The target is a phosphoribosyltransferase domain-containing protein from Actinomycetaceae.

Target sequence: MPMRLISLGEYEGALRRIILAAKHDRANRLQEWLVQAGVSLAQGWMTHRAVVDVPLAGNPLLIVPVPSQWTRAWRGLMVTPHIARGFASHLDREGVDVMVAPVLTKAWGSTQAGKSGVERRAHSSSVGALVELRGAQCILVDDVVTTGATMLACRKTVEYAGGQCFVGVALADVHNCHPLK

Starting minibinder sequence: MKYKVTTESFYVDDEDVDETVRAFYRALAKALADDDDFTEEEIEEMAEQQKKFRRFRFKEYEEVD

The two are predicted to dock like this:
Amino acid sequence: MPMRLISLGEYEGALRRIILAAKHDRANRLQEWLVQAGVSLAQGWMTHRAVVDVPLAGNPLLIVPVPSQWTRAWRGLMVTPHIARGFASHLDREGVDVMVAPVLTKAWGSTQAGKSGVERRAHSSSVGALVELRGAQCILVDDVVTTGATMLACRKTVEYAGGQCFVGVALADVHNCHPLK
Amino acid sequence: MKYKVTTESFYVDDEDVDETVRAFYRALAKALADDDDFTEEEIEEMAEQQKKFRRFRFKEYEEVD
């Protein structure tokens, strides 16, 4: 089954500037904006027939932030938790059984992976799962998707942990069809 | 592993999106009101672009083994 991505626009112009501001030193000031972006993405997801086919009966839908750099996490400059919160809150208002589940983390090599616990669930990618996800349906949340490599690695990590991941949402994506001129 | 990537846009024709678009503008203006890195002209330009958030981009990544 293909991996699917919904975004608000291309990573350019004003959208690029807002995202950069949020990632560097404006996260607290842009918190409400990021939540509204999550709401908007949830509205888009709920109307797109290709991505609404996920059965939700009996199990909560997991809204999973894509891991960020550890240095940004400790400085409180993370944007994805706010997006995930907005996304999940809209689905909850619409009657979907949903929760935000930060179950993915940056994976380290086996020689340096001491306290994170991710090696037993890690594969050759830079992403690991903190828990088993048996039967869980996951939607990934990221700020910007470029090649899709991180998103696809997160999907593989979710699948290795026993879950399913066919949908991601992001503030922006990068157009990959530009010829090298 | 190789992937075929397709890109398209889709449009949400829903009155509830009008409220979301207005909330985007208010949140942006509030967040950047005292920001020396952004002029009022730039804030207005960003607000105008946010009216386009009724149209979403959609990508599909299909493995082609």
């Amino acid at each position: 089954m293909p991996m699917r991505l919904i975004s608000l626009g291309e990573y350019e112009g004003a959208l690029r500037r807002i995202i950069l501001a949020a990632k560097h030193d404006r996260a607290n000031r842009l918190q409400e904006w990021l939540v509204q972006a999550g709401v908007s993405l949830a509205q888009g997801w709920m109307t797109h027939r290709a991505v609404v086919d996920v059965p939700l009966a009996g199990n909560p839908l997991l809204i999973v932030p894509v891991p960020s750099q550890w240095t940004r996490a400790w400085r409180g400059l993370m944007v994805t938790p706010h997006i995930a919160r907005g996304f999940a809150s809209h689905l909850d208002r619409e009657g979907v059984d949903v929760m935000v589940a930060p179950v993915l983390t940056k994976a380290w090599g086996s020689t340096q992976a001491g306290k994170s616990g991710v090696e037993r669930r890690a594969h050759s990618s830079s992403v690991g799962a903190l828990v088993e996800l048996r039967g869980a349906q996951c939607i990934l949340v990221d700020d910007v998707v470029t090649t899709g490599a991180t998103m696809l690695a997160c999907r593989k990590t979710v699948e290795y942990a026993g879950g399913q991941c066919f949908v991601g949402v992001a503030l922006a994506d990068v157009h990959n069809c530009h010829p090298l001129k | 592993m190789k992937y075929k990537v397709t890109t398209e846009s889709f449009y949400v024709d829903d009155e509830d999106v009008d409220e979301t678009v207005r909330a985007f503008y208010r949140a942006l203006a509030k967040a950047l009101a005292d920001d020396d890195d952004f002029t009022e002209e730039e804030i207005e330009e960003m607000a105008e672009q946010q009216k386009k958030f009724r149209r979403f981009r959609f990508k599909e990544y299909e493995e082609v083994d």

Every structure and every effect on binding described here is a computed prediction, not a measurement.

Would the binder mutant F24L be a stronger or a weaker candidate? Much stronger, the prediction says. In the binder's first helix, F24 rests against the target's W33, Q36, A37 and S40. Leucine keeps all but S40, while the binder's T20 and F53 newly reach the target's V39 and L15, respectively. A less bulky hydrophobic side chain may let the binder settle more snugly. F24L becomes the current lead.

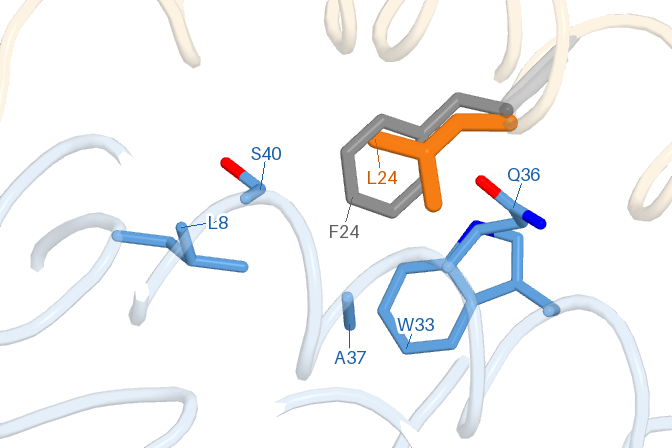
F24L beside target residues W33, Q36, A37 and S40, with the old side chain gray, the new one orange and the target's residues blue. Each close-up shows one of several predicted models, with close polar atoms joined by dashes; only those that persist from model to model count as bonds in the text.

What does V17S/K59L do to affinity? It leaves predicted affinity about where it was, so the lead stands. Serine nearly loses touch with the target's Q43. On the binder's second strand, leucine gives up lysine's salt bridge to target D173 and hydrogen bond to V174, but retains the packing and the backbone bond to L5. The positive charge appears dispensable.

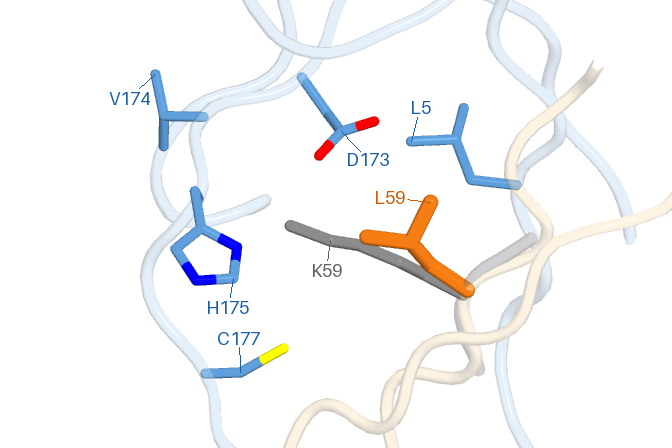
K59L with target residues L5, D173 and V174.

Does E42Y bring about stronger binding than the current lead's? No, predicted binding weakens. E42, in the binder's second helix, forms a salt bridge with the target's R17. Tyrosine touches and hydrogen-bonds to that arginine but cannot offset its charge, a plausible source of the loss. The binder's M46 also parts from R17.

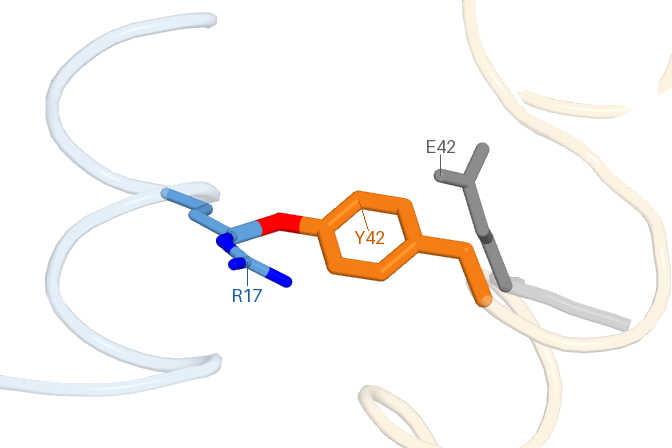
E42Y beside the target's R17.

Would E60I make a stronger or a weaker candidate? Neither; it is modelled as equivalent. This second-strand position trades a salt bridge with the target's R4 for contact with its P2. The exchange seems even, and the lead keeps E60.

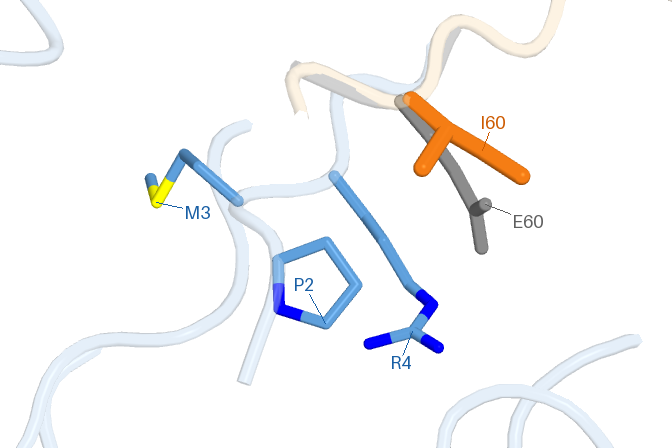
E60I with target residues P2, M3 and R4.

What does F38L/E42L do to affinity? It reduces predicted affinity. The binder's loop position 38 only grazes the target before and after, while L42 lies against target R17 without the salt bridge. The binder's E45 pairs with R17 instead, but its M46 loses target A14 and R17. Together with E42Y, this suggests that E42 matters, though F38L may share the blame.

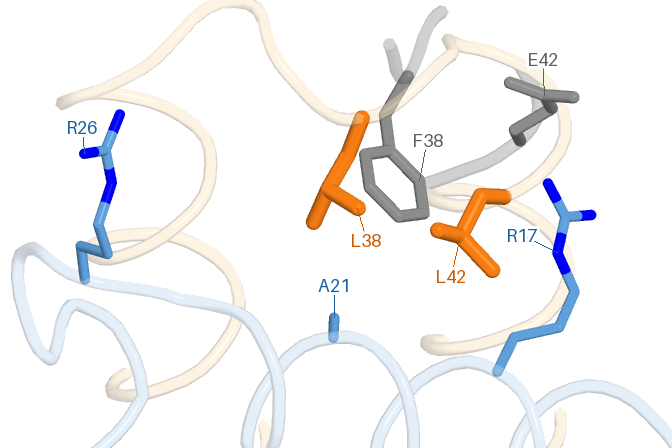
F38L/E42L near target residues R17, A21 and R26.

Does K59R/E60K strengthen binding? No; computed binding roughly matches the lead's, and neither replacement is kept. Arginine preserves the salt bridge to target D173 and adds a hydrogen bond to the backbone of T146. K60 leaves the target's R4 for P2, as isoleucine did, again suggesting that the R4 salt bridge is optional.

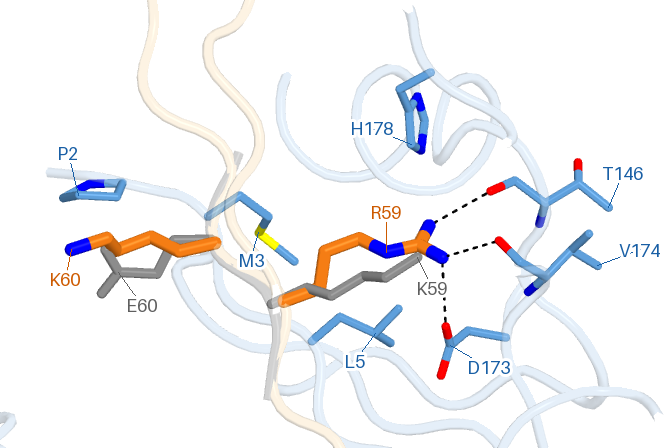
K59R/E60K with target residues P2, L5, T146, D173 and V174.

Is E8L/F58Y a stronger or a weaker candidate? Neither, by prediction, so the lead is unchanged. The binder's E8 only brushes the target's H48, and leucine there finds no lasting partner. At position 58, tyrosine stays against target R4 and H48 and exchanges I6 for V52. Either aromatic ring seems able to cover this surface.

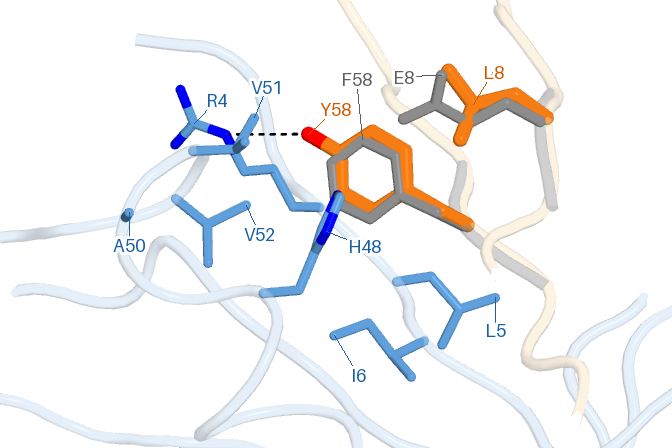
E8L/F58Y with target residues R4, I6, H48 and V52.

A basic question: what does L24A do to affinity? It lowers the computed affinity. Leucine nestles against the target's W33, Q36 and A37, whereas alanine scarcely reaches W33 and Q36, and the binder's F53 loses target L15. With phenylalanine apparently too large and alanine too small, leucine stays.

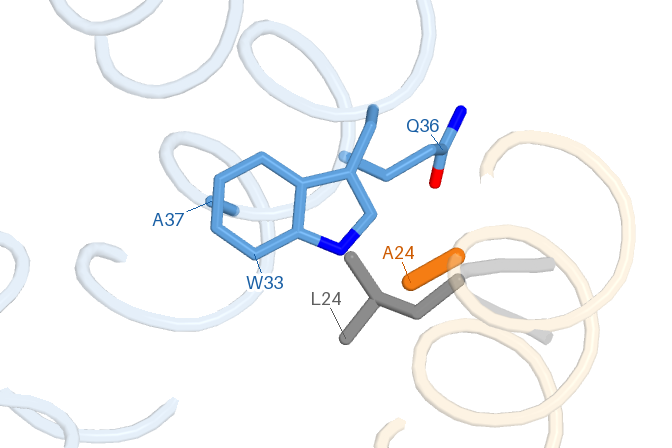
L24A with target residues W33, Q36 and A37.

Does A23M give tighter binding than the current lead? No; predicted binding is about level, and alanine remains. Both residues lean on the target's Q36 from the binder's first helix, and methionine's extra length finds no new partner.

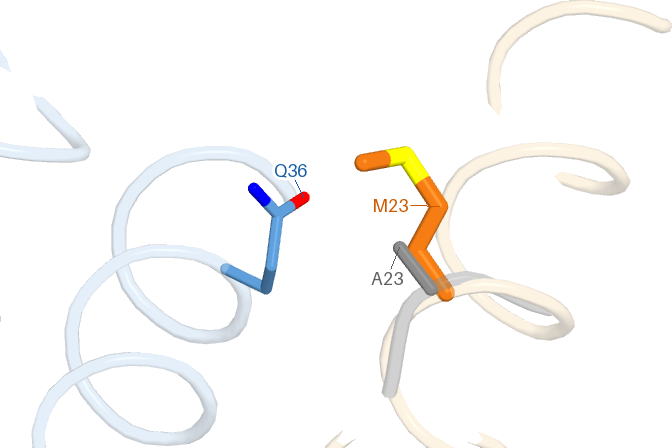
A23M beside the target's Q36.

Would L28K/D37G be stronger or weaker? Far weaker, in the prediction. The binder's L28 sits against the target's hydrophobic I18 and W33; lysine leaves them for E32. Glycine removes the binder loop's salt bridge to target R26, and the binder's T20 slips off target V39 and S40. Placing a charge on a hydrophobic patch could unseat the first helix, but the effects of the two replacements cannot be separated.

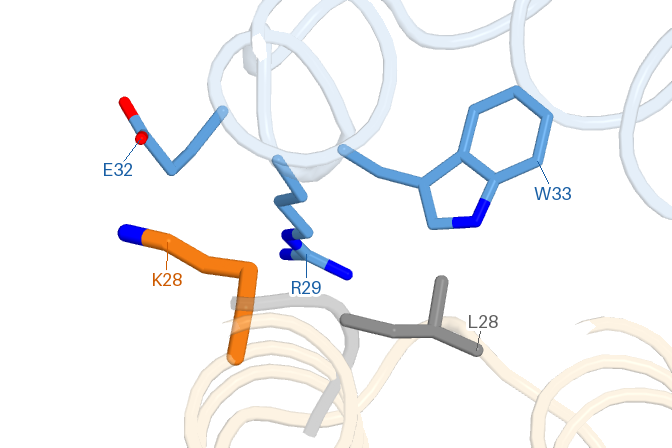
L28K near target residues R29, E32 and W33, with the old binder laid onto the new pose.

What happens to affinity with A23F/M46R? It is predicted to fall sharply. F23 spreads onto the target's E32 and W33, but R46 abandons the target's A14, R17 and I18, which methionine covered. The start of the binder's first helix also loses contacts with target V39 and Q43. Losing methionine's hydrophobic packing is a reasonable explanation, though the bulky ring at 23 may contribute.

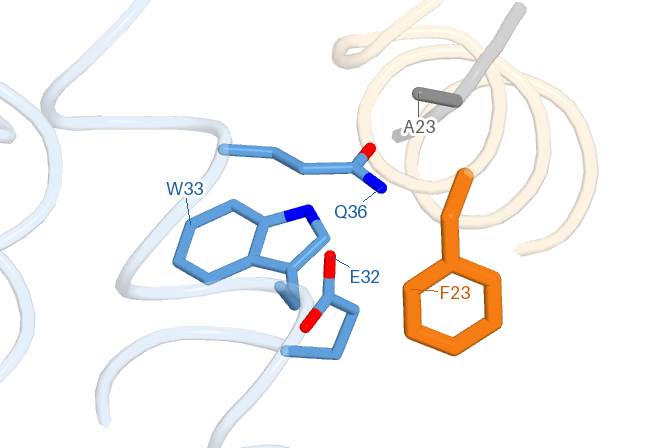
A23F with target residues E32, W33 and Q36.

Does V12R/A31E bring about stronger binding? No, modelled binding weakens greatly. R12, in a binder loop, keeps valine's contact with target T47 and adds a hydrogen bond to Q43. E31 gains a salt bridge to target R29 in place of alanine's close fit against R29 and L30. Yet the binder's T20 again leaves target V39 and S40, so the new polar bonds may come at the expense of the helix's seating.

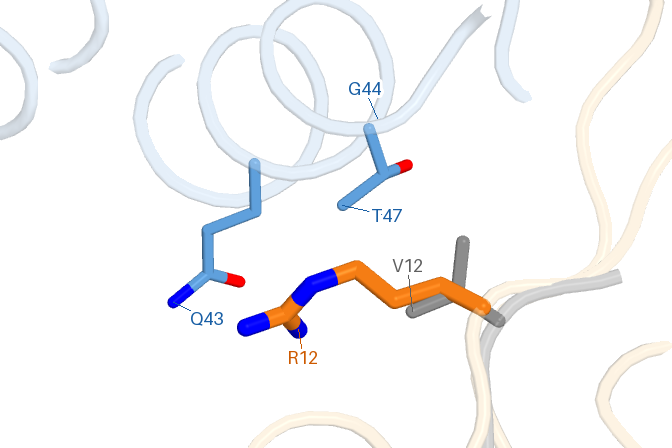
V12R with target residues Q43, G44 and T47.

Would F10N/K59Q be a stronger or a weaker candidate? It is expected to be much weaker. F10, on the binder's first strand, covers the target's I6, G44 and H48, while asparagine only skims H48. Q59 keeps the backbone bond to target L5 and meets D173 with a hydrogen bond instead of a salt bridge. Since V17S/K59L tolerated losing that charge, the missing ring is the likelier cause, although F10N is not tested alone.

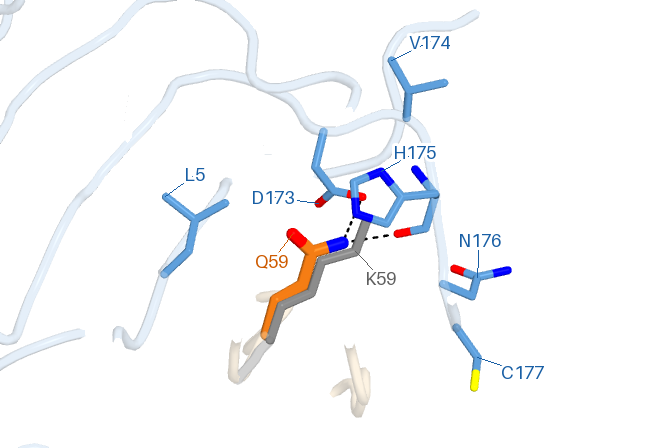
K59Q with target residues L5, D173 and V174.

What does Q49V/R55Q do to affinity? It raises predicted affinity. In the binder's second helix, valine gives up glutamine's hydrogen bond to the backbone of target A14 but fits against both A14 and L15. The binder's F38 and F53 also settle onto target A21 and W33, respectively. Position 55 hardly meets target L8 either way, so hydrophobic packing at 49 is the more plausible explanation, though unproven. Both replacements join F24L in the current lead.

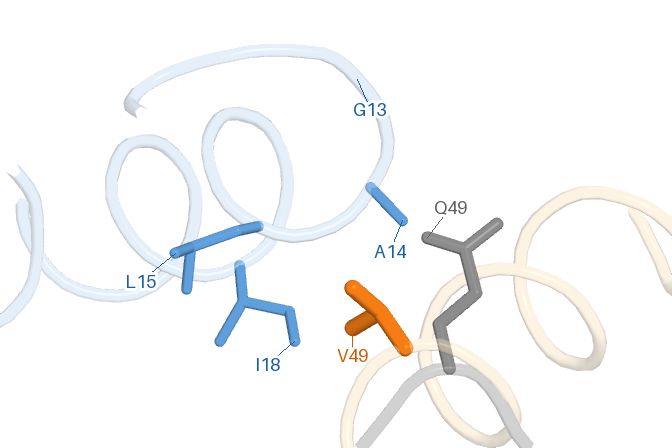
Q49V with target residues G13, A14, L15 and I18.

Does F58L/K59D bind more strongly than this new lead? No, predicted binding is far weaker, and the binder shifts on the target. Position 58 leaves target R4, I6 and H48 for the site around M3, L5, G148 and L152 that the binder's Y61 occupies in the lead. D59 loses target L5 and D173 and lands on P2, while the binder's V49 comes away from target A14 and L15. The strand appears to slip out of register, perhaps because D59 repels the target's D173, perhaps because the ring at 58 is gone.

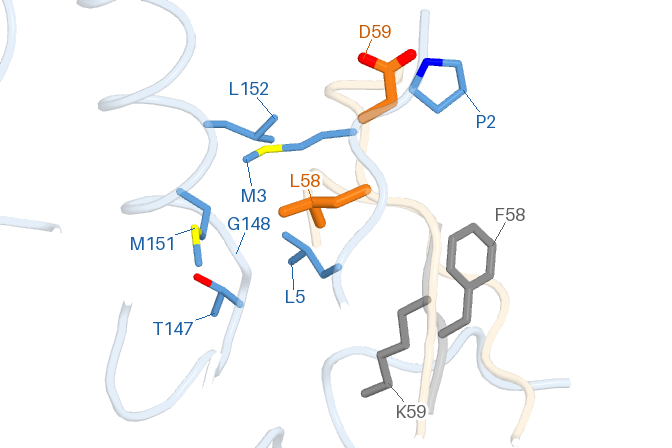
F58L/K59D near target residues P2, M3, L5, G148 and L152, with the old binder laid onto the new pose.

Would Q55M be stronger or weaker? Neither; the prediction is about the same, so glutamine stays. Both side chains make only glancing contact with the target's L8, which probably leaves added hydrophobicity little to act on.

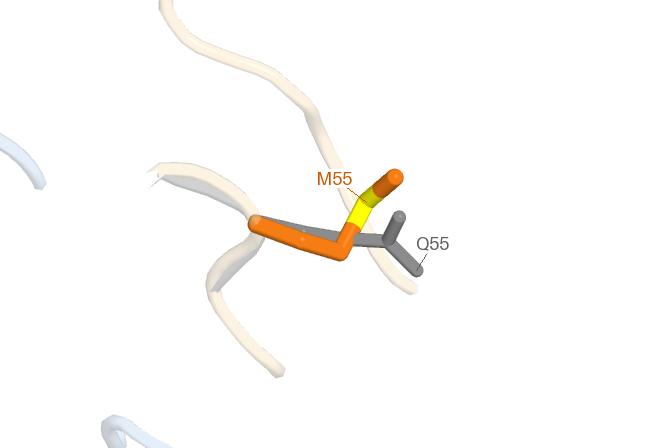
A close-up of the binder's Q55M replacement.

The best design overall is F24L/Q49V/R55Q, predicted to bind far better than the starting design, with a confidently modelled interface.

Final sequence: MKYKVTTESFYVDDEDVDETVRALYRALAKALADDDDFTEEEIEEMAEVQKKFRQFRFKEYEEVD

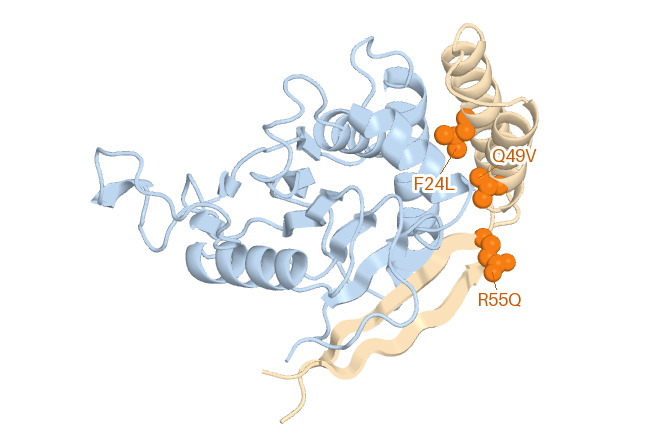
The whole final complex, with the target pale blue, the binder pale orange and the side chains of F24L/Q49V/R55Q as orange spheres.

So what does this target want from a binder? The predictions favor a strand held in register, with the backbones of binder R57, K59 and Y61 bonded to target S7, L5 and M3, and with the binder's aromatic F10, F56 and F58 gathered around target I6. On the binder's helices, they favor hydrophobic side chains of fitting size. The clearest case is leucine at 24, against target W33, Q36 and A37. Paired replacements also point to binder L28, M46 and V49, which together cover target A14, L15, I18 and W33. Glutamate is preferred at binder position 42, opposite target R17, whereas binder positions 55, 59 and 60 allow some variety.

The predictions disfavor a large ring or a tiny side chain at binder position 24. With less certainty about the individual causes, they also argue against charges at 28, 31 or 46, arginine at 12, an acid at 59, and removing D37 or the rings at 10 and 58. Above all, they favor preserving a close hydrophobic fit over adding polar bonds that disturb it.